A binder for the FeoC like transcriptional regulator from Kushneria faces a mixed chemical problem. The site combines hydrophobic helix faces with charged side chains and exposed backbone, so an antibody must cover nonpolar surface without stranding the polar groups beside it.

The target sequence is: MQSLDSLELAILTRLLNTGRHQRVYVKAIEFGVPDVEFTRAIRYLYKRGLIDAIWQEKATCRPLCRLFRRPCFDCCCGRITEHGLNVVMAG

The starting antibody Fv is: VH: QVQLQESGPGLVKPSQTLSLTCSFSGFSSSTSNMDVGWIRQPSGKGLEWLAHIIAGIVIHYNPSLKSRLTISKDTSKNQVSLKITSVTAADTAVYFCARINNNRWSLYSWGQGTLVTVSS VL: DIQMTQSTSSLSASVGDRVTITCRASQSIRNYLNWYQQKPGKAVKLLIYWASTLQSGVPSRFSGSGSGTDYTLTISSLQQEDFATYFCQQMYRIHWTFGQGTKLEIK

Folding the sequences together gives this model.
């Protein structure tokens, strides 16, 4: 099983403290990483089923993301899933 | 401002359990919000991460040592403890505790370190 | 496991010199790289996180750069208090690993 990277762990831990019943507003600036890194990590966690999240594409995303690839975002509303909790607790 | 200090036994015999304590002072804040890691440094060698506790409940151990390590928190005493079972001479090192910024994963505030020698 | 290599174990320099310390990861670590300063008898001090972001209270003569597998710490004008051992650390994946250290000595 591939371990989580530091940003993925930080996001899961951030969502863990807020309970599992309601999505919580989370901003990229909280983690001190570029929007493209935040976007990558949120999408990865969502695809793996470790979080349940909603996000909106922003006009302020990096030009590279807007021009060539999937749009970036600088925030989301998310919550940790049961699977996400099991993964973060197992290491 | 919060200050960390490690305390330990100084000398431990082989096969015994090494117990270390990281104490926080300076604020009477809840340790449930305080994220701490343990790092060691054998003499003349590099630093080795041992364990951390995040958000009071997320615990990760160095996989090569996991079977021998236990980290725990005592909120009433503002302390985080680490135990290492079945010690050998290879466990002789300076042991540090450090605060973690878990949004950025940095060890931003370290204790002074405490030397532990494992010897007959 | 991600291995961190500091190829230079010891470096001699004079006050006022520009000093560069290098660190190489065994795989890409995507800028999840910290730099620390260690002096005998003192607490280890965080200098740089996220490869290039200066920790609060660290003098601006310190800077970090690099990407992928190759990272550097630069001291633009060495001061007397900068003689110490410097460690890099990857925080990309558990298990967090450190370089062996580079000791910066007065010449």
């Amino acid at each position: 099983m591939q371990s989580l990277d530091s940003l993925e762990l930080a996001i899961l831990t951030r969502l863990l403290n807020t309970g599992r019943h309601q999505r919580v507003y989370v901003k990229a600036i909280e983690f001190g990483v570029p929007d493209v890194e935040f976007t990558r990590a949120i999408r990865y966690l969502y695809k793996r089923g470790l979080i349940d999240a909603i996000w909106q594409e922003k006009a302020t995303c990096r030009p590279l993301c807007r021009l060539f690839r999937r749009p970036c975002f600088d925030c989301c509303c998310g919550r940790i899933t049961e699977h996400g909790l099991n993964v973060v607790m197992a290491g | 401002q919060v200050q960390l200090q490690e305390s330990g036994p100084g000398l431990v015999k082989p096969s015994q359990t090494l117990s270390l304590t990281c104490s926080f002072s300076g604020f009477s804040s809840s340790t449930s919000n305080m994220d701490v890691g343990w790092i060691r440094q054998p003499s003349g060698k590099g630093l080795e991460w041992l364990a951390h506790i995040i958000a009071g409940i997320v615990i990760h151990y160095n996989p090569s040592l996991k079977s021998r390590l236990t980290i725990s928190k005592d909120t009433s005493k503002n302390q985080v403890s680490l135990k290492i079972t079945s010690v050998t001479a290879a466990d002789t090192a300076v042991y540090f505790c450090a605060r973690i910024n878990n949004n950025r994963w940095s060890l931003y505030s370290w204790g002074q370190g405490t030397l532990v020698t494992v010897s007959s | 496991d991600i291995q961190m290599t500091q190829s230079t174990s010891s470096l001699s320099a004079s006050v006022g010199d520009r000093v560069t310390i290098t660190c190489r990861a065994s795989q890409s670590i995507r800028n999840y790289l910290n730099w620390y300063q260690q002096k005998p008898g003192k607490a280890v001090k965080l200098l740089i996180y996220w490869a290039s972001t200066l920790q609060s209270g660290v003098p601006s003569r310190f800077s970090g750069s690099g990407s992928g597998t190759d990272y550097t710490l630069t001291i633009s004008s060495l001061q007397q208090e900068d003689f110490a051992t410097y460690f890099c650390q990857q925080m990309y994946r558990i298990h967090w690993t450190f370089g062996q250290g580079t000791k910066l000595e007065i010449k």

Numbering runs sequentially along each chain. All structures and binding outcomes here are computational estimates, and none has been measured.

## Candidate 1

Heavy-chain A55->K / heavy-chain R104->K / light-chain R93->F gives a far poorer predicted binder than the start, which is the current lead. Heavy-chain A55 grazes target T13 and N17, heavy-chain R104 grazes target F31, and light-chain R93 hydrogen-bonds to the target S3 backbone. The candidate has no reliable pose, so the cause stays open.

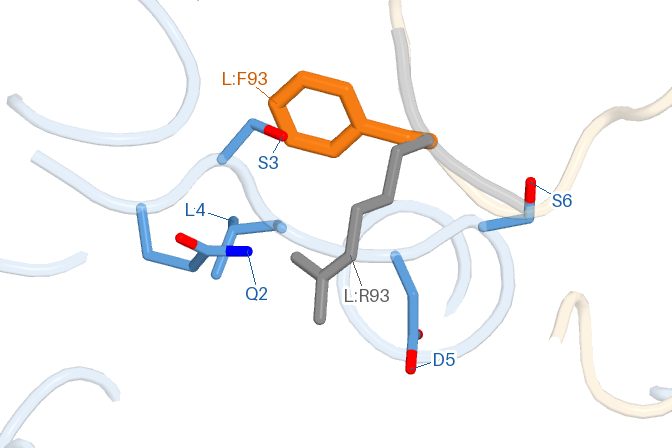
Light-chain R93->F, overlaid on the lead's pose near target S3 and D5, with the old side chain gray, the new orange and the target blue. Throughout, dashed lines are the polar contacts of just the one model drawn; the text goes by what most predictions agree on, which may be fewer bonds.

## Candidate 2

Heavy-chain I54->V / heavy-chain I57->F / light-chain Y92->W underperforms in silico. In CDR-H2, the shorter valine loosens contact with target T13, while phenylalanine still covers target L16 and M89. The tryptophan keeps its predecessor's contacts and adds target R40, so a longer reach does not guarantee improvement.

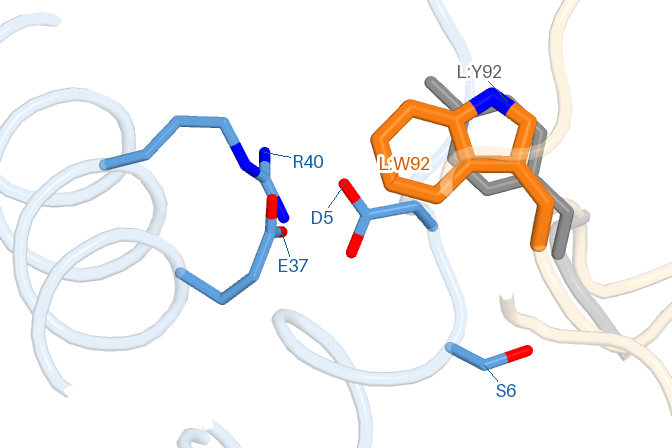
Light-chain Y92->W beside target D5, S6 and R40.

## Candidate 3

Heavy-chain I54->V / light-chain Y32->R / light-chain Y92->H is predicted to be neutral, and the start stays. Valine again withdraws from target T13, and histidine preserves the contacts with target D5 and S6. The CDR-L1 arginine trades packing against target L7 for a salt bridge to E37, perhaps an even exchange.

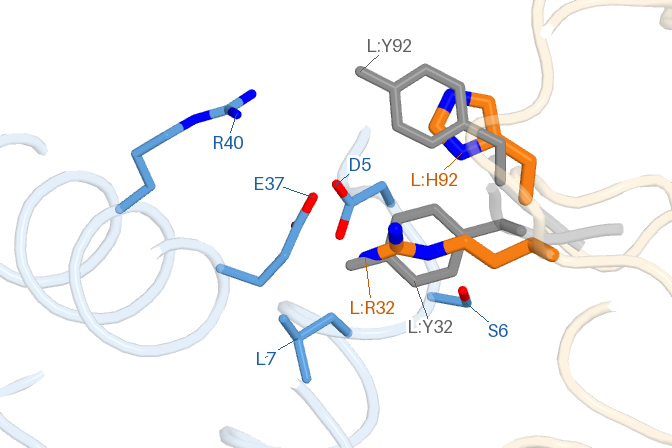
Light-chain Y32->R / Y92->H near target D5, L7 and E37.

## Candidate 4

Light-chain M91->N is predicted to be beneficial and becomes the current lead. This CDR-L3 residue keeps its backbone hydrogen bond to target S6 and now also nestles against it. A compact amide plausibly suits the small polar serine better than methionine does, although light-chain Y92 loses its own backbone bond there.

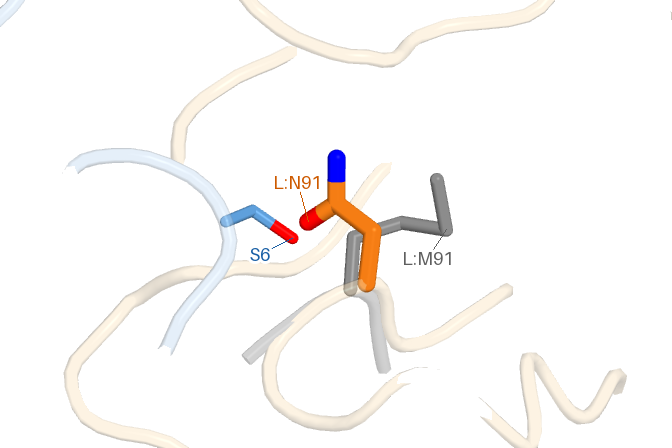
Light-chain M91->N beside target S6.

## Candidate 5

Heavy-chain W105->F / light-chain R30->E / light-chain I94->H roughly matches the current lead in silico and is not kept. Phenylalanine covers target S6, L9 and A10 as tryptophan does. Glutamate gives up the salt bridge to target E37, and histidine leaves target L9. New packing by heavy-chain I54 and A55 may compensate.

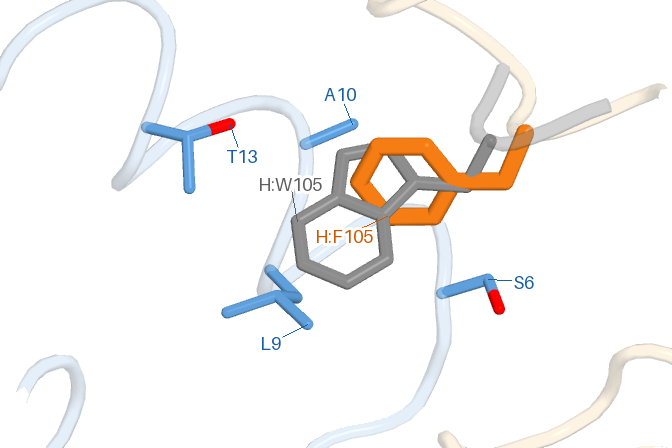
Heavy-chain W105->F near target S6, L9 and A10.

## Candidate 6

Heavy-chain H60->E / light-chain Y49->F is predicted to be strongly deleterious. The CDR-H2 histidine rests against target G91, which glutamate scarcely reaches, while the light-chain framework position only brushes target G32 with either ring. Glutamate is the likelier cause, since negative charge is a poor match for the carbonyl oxygens around the target's C-terminus.

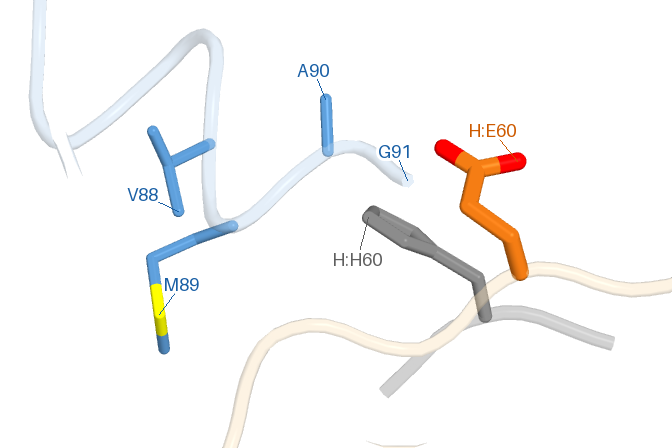
Heavy-chain H60->E near target V88 through G91.

## Candidate 7

Light-chain R30->Y / N91->S / R93->K underperforms badly in silico. In the current lead, these positions engage target E37, S6 and S3 respectively, through a salt bridge and hydrogen bonds. Disturbing them together may be too much, but no dependable pose emerges to separate their effects.

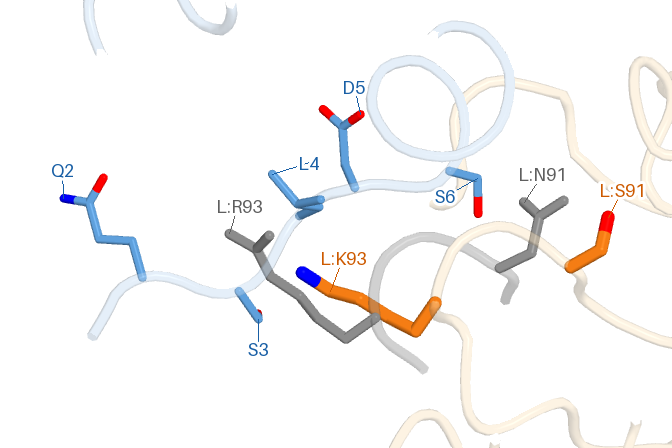
Light-chain N91->S / R93->K near target S3, D5 and S6.

## Candidate 8

Heavy-chain I59->Y / light-chain W96->F gives a better predicted binder, and both edits enter the current lead. Neither new ring touches the target steadily, and the old tryptophan only skims target S6. The benefit may be indirect, because heavy-chain W105 and light-chain Y92 regain hydrogen bonds to the target S6 backbone.

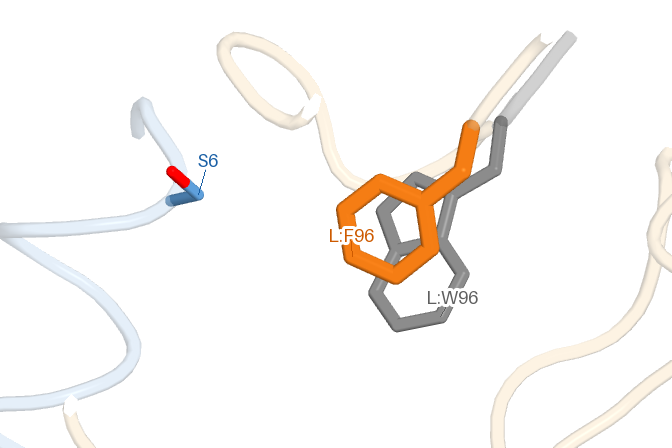
Light-chain W96->F with target S6.

## Candidate 9

Light-chain Y49->S / W50->F is predicted to be harmless but is not carried forward. Serine loses a marginal contact with target G32. In CDR-L2, phenylalanine lets go of target E37 yet still covers V33 and P34, suggesting that a smaller ring suffices for this nonpolar patch.

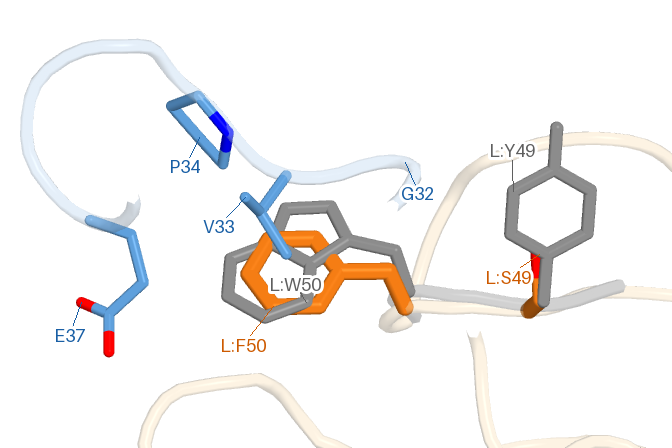
Light-chain Y49->S / W50->F near target G32, V33, P34 and E37.

## Candidate 10

Heavy-chain N103->D / light-chain N91->D is predicted to be very harmful. The heavy-chain asparagine hydrogen-bonds to the target E30 backbone, and the light-chain one sits at target S6, next to D5. Aspartate lacks the amide donor and would bring negative charge near these acids. Without a trustworthy pose, that explanation is tentative.

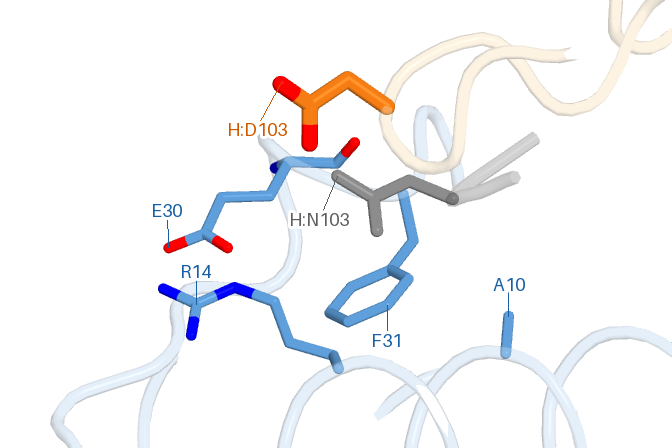
Heavy-chain N103->D, overlaid on the lead's pose near target R14, E30 and F31.

## Candidate 11

Heavy-chain H60->R / light-chain Y32->R makes a poorer predicted binder. The heavy-chain arginine gains hydrogen bonds to the backbone of target V88 and A90, although heavy-chain V58 loses its packing there. The light-chain arginine abandons tyrosine's contacts with target L7 and E37. Unlike in candidate 3, it forms no salt bridge in return, which may explain the difference.

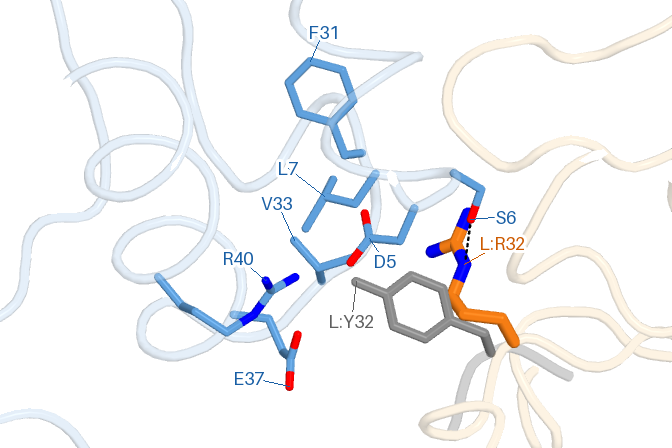
Light-chain Y32->R near target S6, L7 and E37.

## Candidate 12

With heavy-chain I57->W / light-chain R93->T, the design underperforms in silico. Tryptophan meets the same target L16 and M89 as isoleucine, finding no new partner for its bulk. Threonine loses arginine's hydrogen bonds to the backbone of target S3 and L4, probably because it is too short.

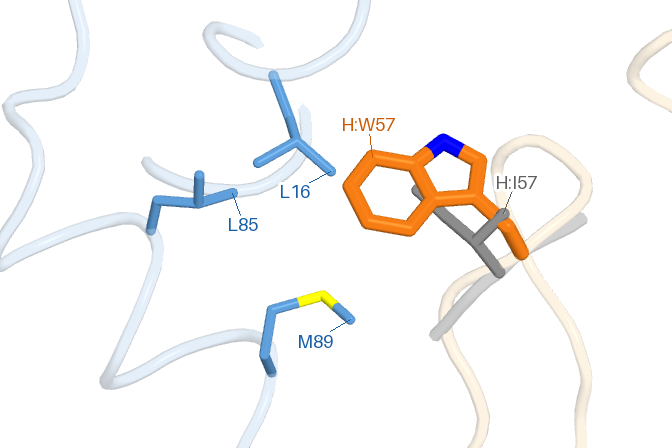
Heavy-chain I57->W beside target L16, L85 and M89.

## Candidate 13

Heavy-chain W105->M is predicted to be neutral, leaving the current lead unchanged. This CDR-H3 position loses its hydrogen bond to the target S6 backbone but still lies against S6 and L9, and adds A10. Hydrophobic coverage seems to matter more here than the indole itself.

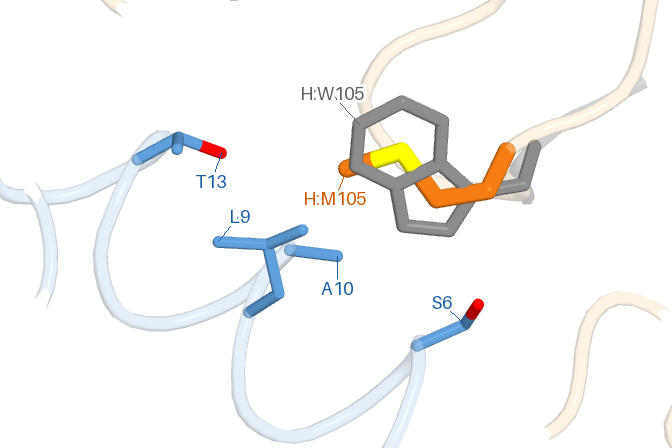
Heavy-chain W105->M near target S6, L9 and A10.

## Candidate 14

Heavy-chain N103->A / light-chain Y32->N is predicted to be deleterious. Alanine still touches target F31 but loses the hydrogen bond to the E30 backbone. The light-chain asparagine falls short of target L7 and E37, both within tyrosine's reach. Either loss could be responsible.

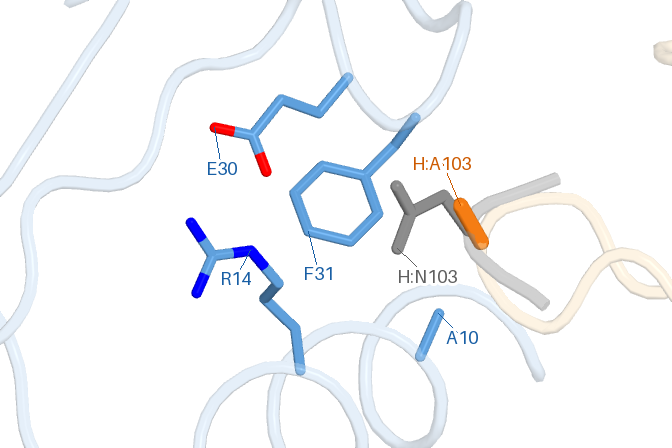
Heavy-chain N103->A near target R14, E30 and F31.

## Candidate 15

Light-chain R30->K / Y92->H / R93->H yields a poorer predicted binder. Lysine preserves the salt bridge to target E37, but neither histidine packs against target D5, and the bonds to the target S3 and L4 backbone disappear. Since candidate 3 tolerates light-chain H92, position 93 is a reasonable suspect.

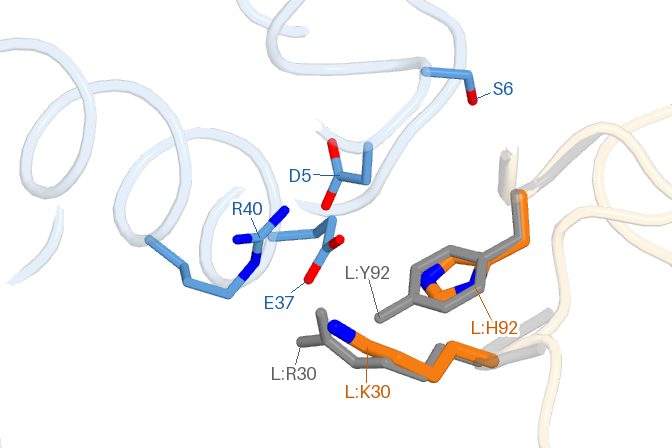
Light-chain R30->K / Y92->H near target D5, E37 and R40.

## Candidate 16

Light-chain Y32->L / N91->K underperforms by a wide margin in silico. Leucine touches target D5 in place of L7 and E37, and has no hydroxyl to offer E37. Lysine keeps the backbone bond to target S6, but heavy-chain N103 and W105 lose their hydrogen bonds, suggesting a disturbance that spreads across the interface.

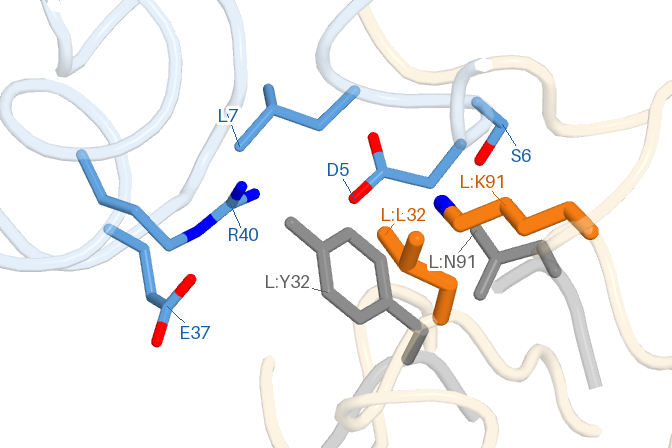
Light-chain Y32->L / N91->K near target D5, S6, L7 and E37.

## Candidate 17

Light-chain Y92->P is predicted to be severely harmful. The backbone bonds to target S6 survive, but the ring's contact with target D5 is gone, and light-chain R93 releases target S3. Proline's constrained backbone may reshape CDR-L3 in a way that aromatic replacements do not.

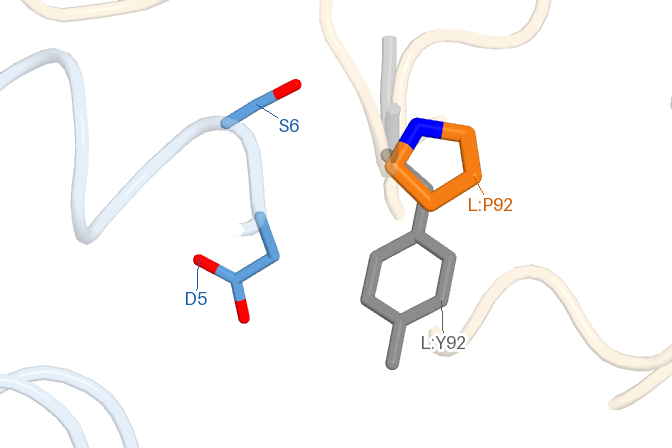
Light-chain Y92->P beside target D5 and S6.

## Candidate 18

Heavy-chain Y59->I / heavy-chain W105->M / light-chain H95->P outperforms the current lead in silico and replaces it. The restored isoleucine just reaches target M89, methionine covers target S6, L9 and A10, and light-chain position 95 has no steady contact before or after. Heavy-chain H60 also gains a bond to the target V88 backbone. Methionine alone is neutral, so the gain probably involves the other edits, perhaps with proline stiffening CDR-L3.

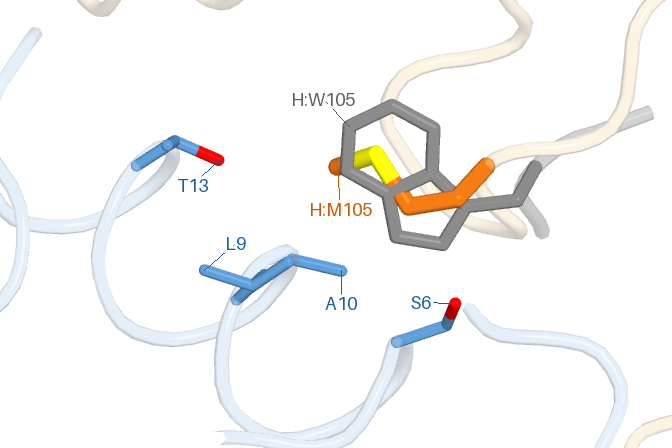
Heavy-chain W105->M with target S6, L9, A10 and T13.

## The resulting design

Candidate 18 is the best overall and a far better predicted binder than the start. It differs from the start by heavy-chain W105->M and light-chain M91->N / H95->P / W96->F.

Its sequence is: VH: QVQLQESGPGLVKPSQTLSLTCSFSGFSSSTSNMDVGWIRQPSGKGLEWLAHIIAGIVIHYNPSLKSRLTISKDTSKNQVSLKITSVTAADTAVYFCARINNNRMSLYSWGQGTLVTVSS VL: DIQMTQSTSSLSASVGDRVTITCRASQSIRNYLNWYQQKPGKAVKLLIYWASTLQSGVPSRFSGSGSGTDYTLTISSLQQEDFATYFCQQNYRIPFTFGQGTKLEIK

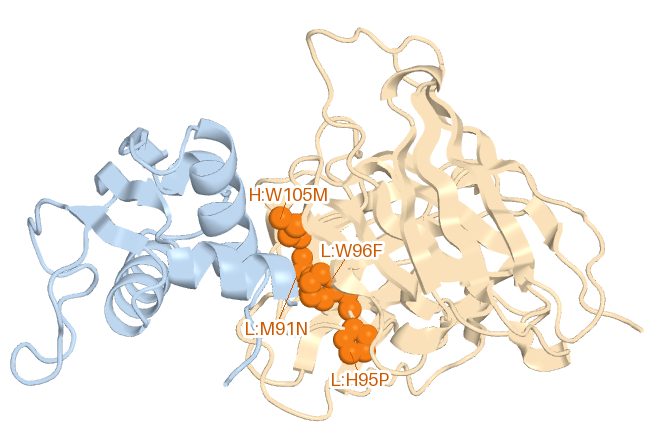
The whole final complex, with the target pale blue, the binder pale orange and side chains that differ from the start as orange spheres.

## What the predictions favor

On the light chain, the predictions favor a compact amide at 91 against target S6, the only single edit here that helps alone. They also favor tyrosine at 32 spanning target L7 and E37, tyrosine at 92 over target D5, and an aromatic ring at 50 over target V33 and P34. Arginine at 93 looks worth keeping near target S3, although it is never varied alone.

On the heavy chain, they favor aliphatic residues at 54, 57 and 58 against target T13, L16, V88 and M89, histidine at 60 by the target's C-terminus, and asparagine at 103 for the target E30 backbone. Position 105 accepts several sizeable hydrophobic side chains over target L9.

The predictions argue against proline at light-chain 92. Less directly, since these come with other edits, they argue against charge at light-chain 91, acids at heavy-chain 60 and 103, bulky rings at heavy-chain 57 and shorter side chains at light-chain 32.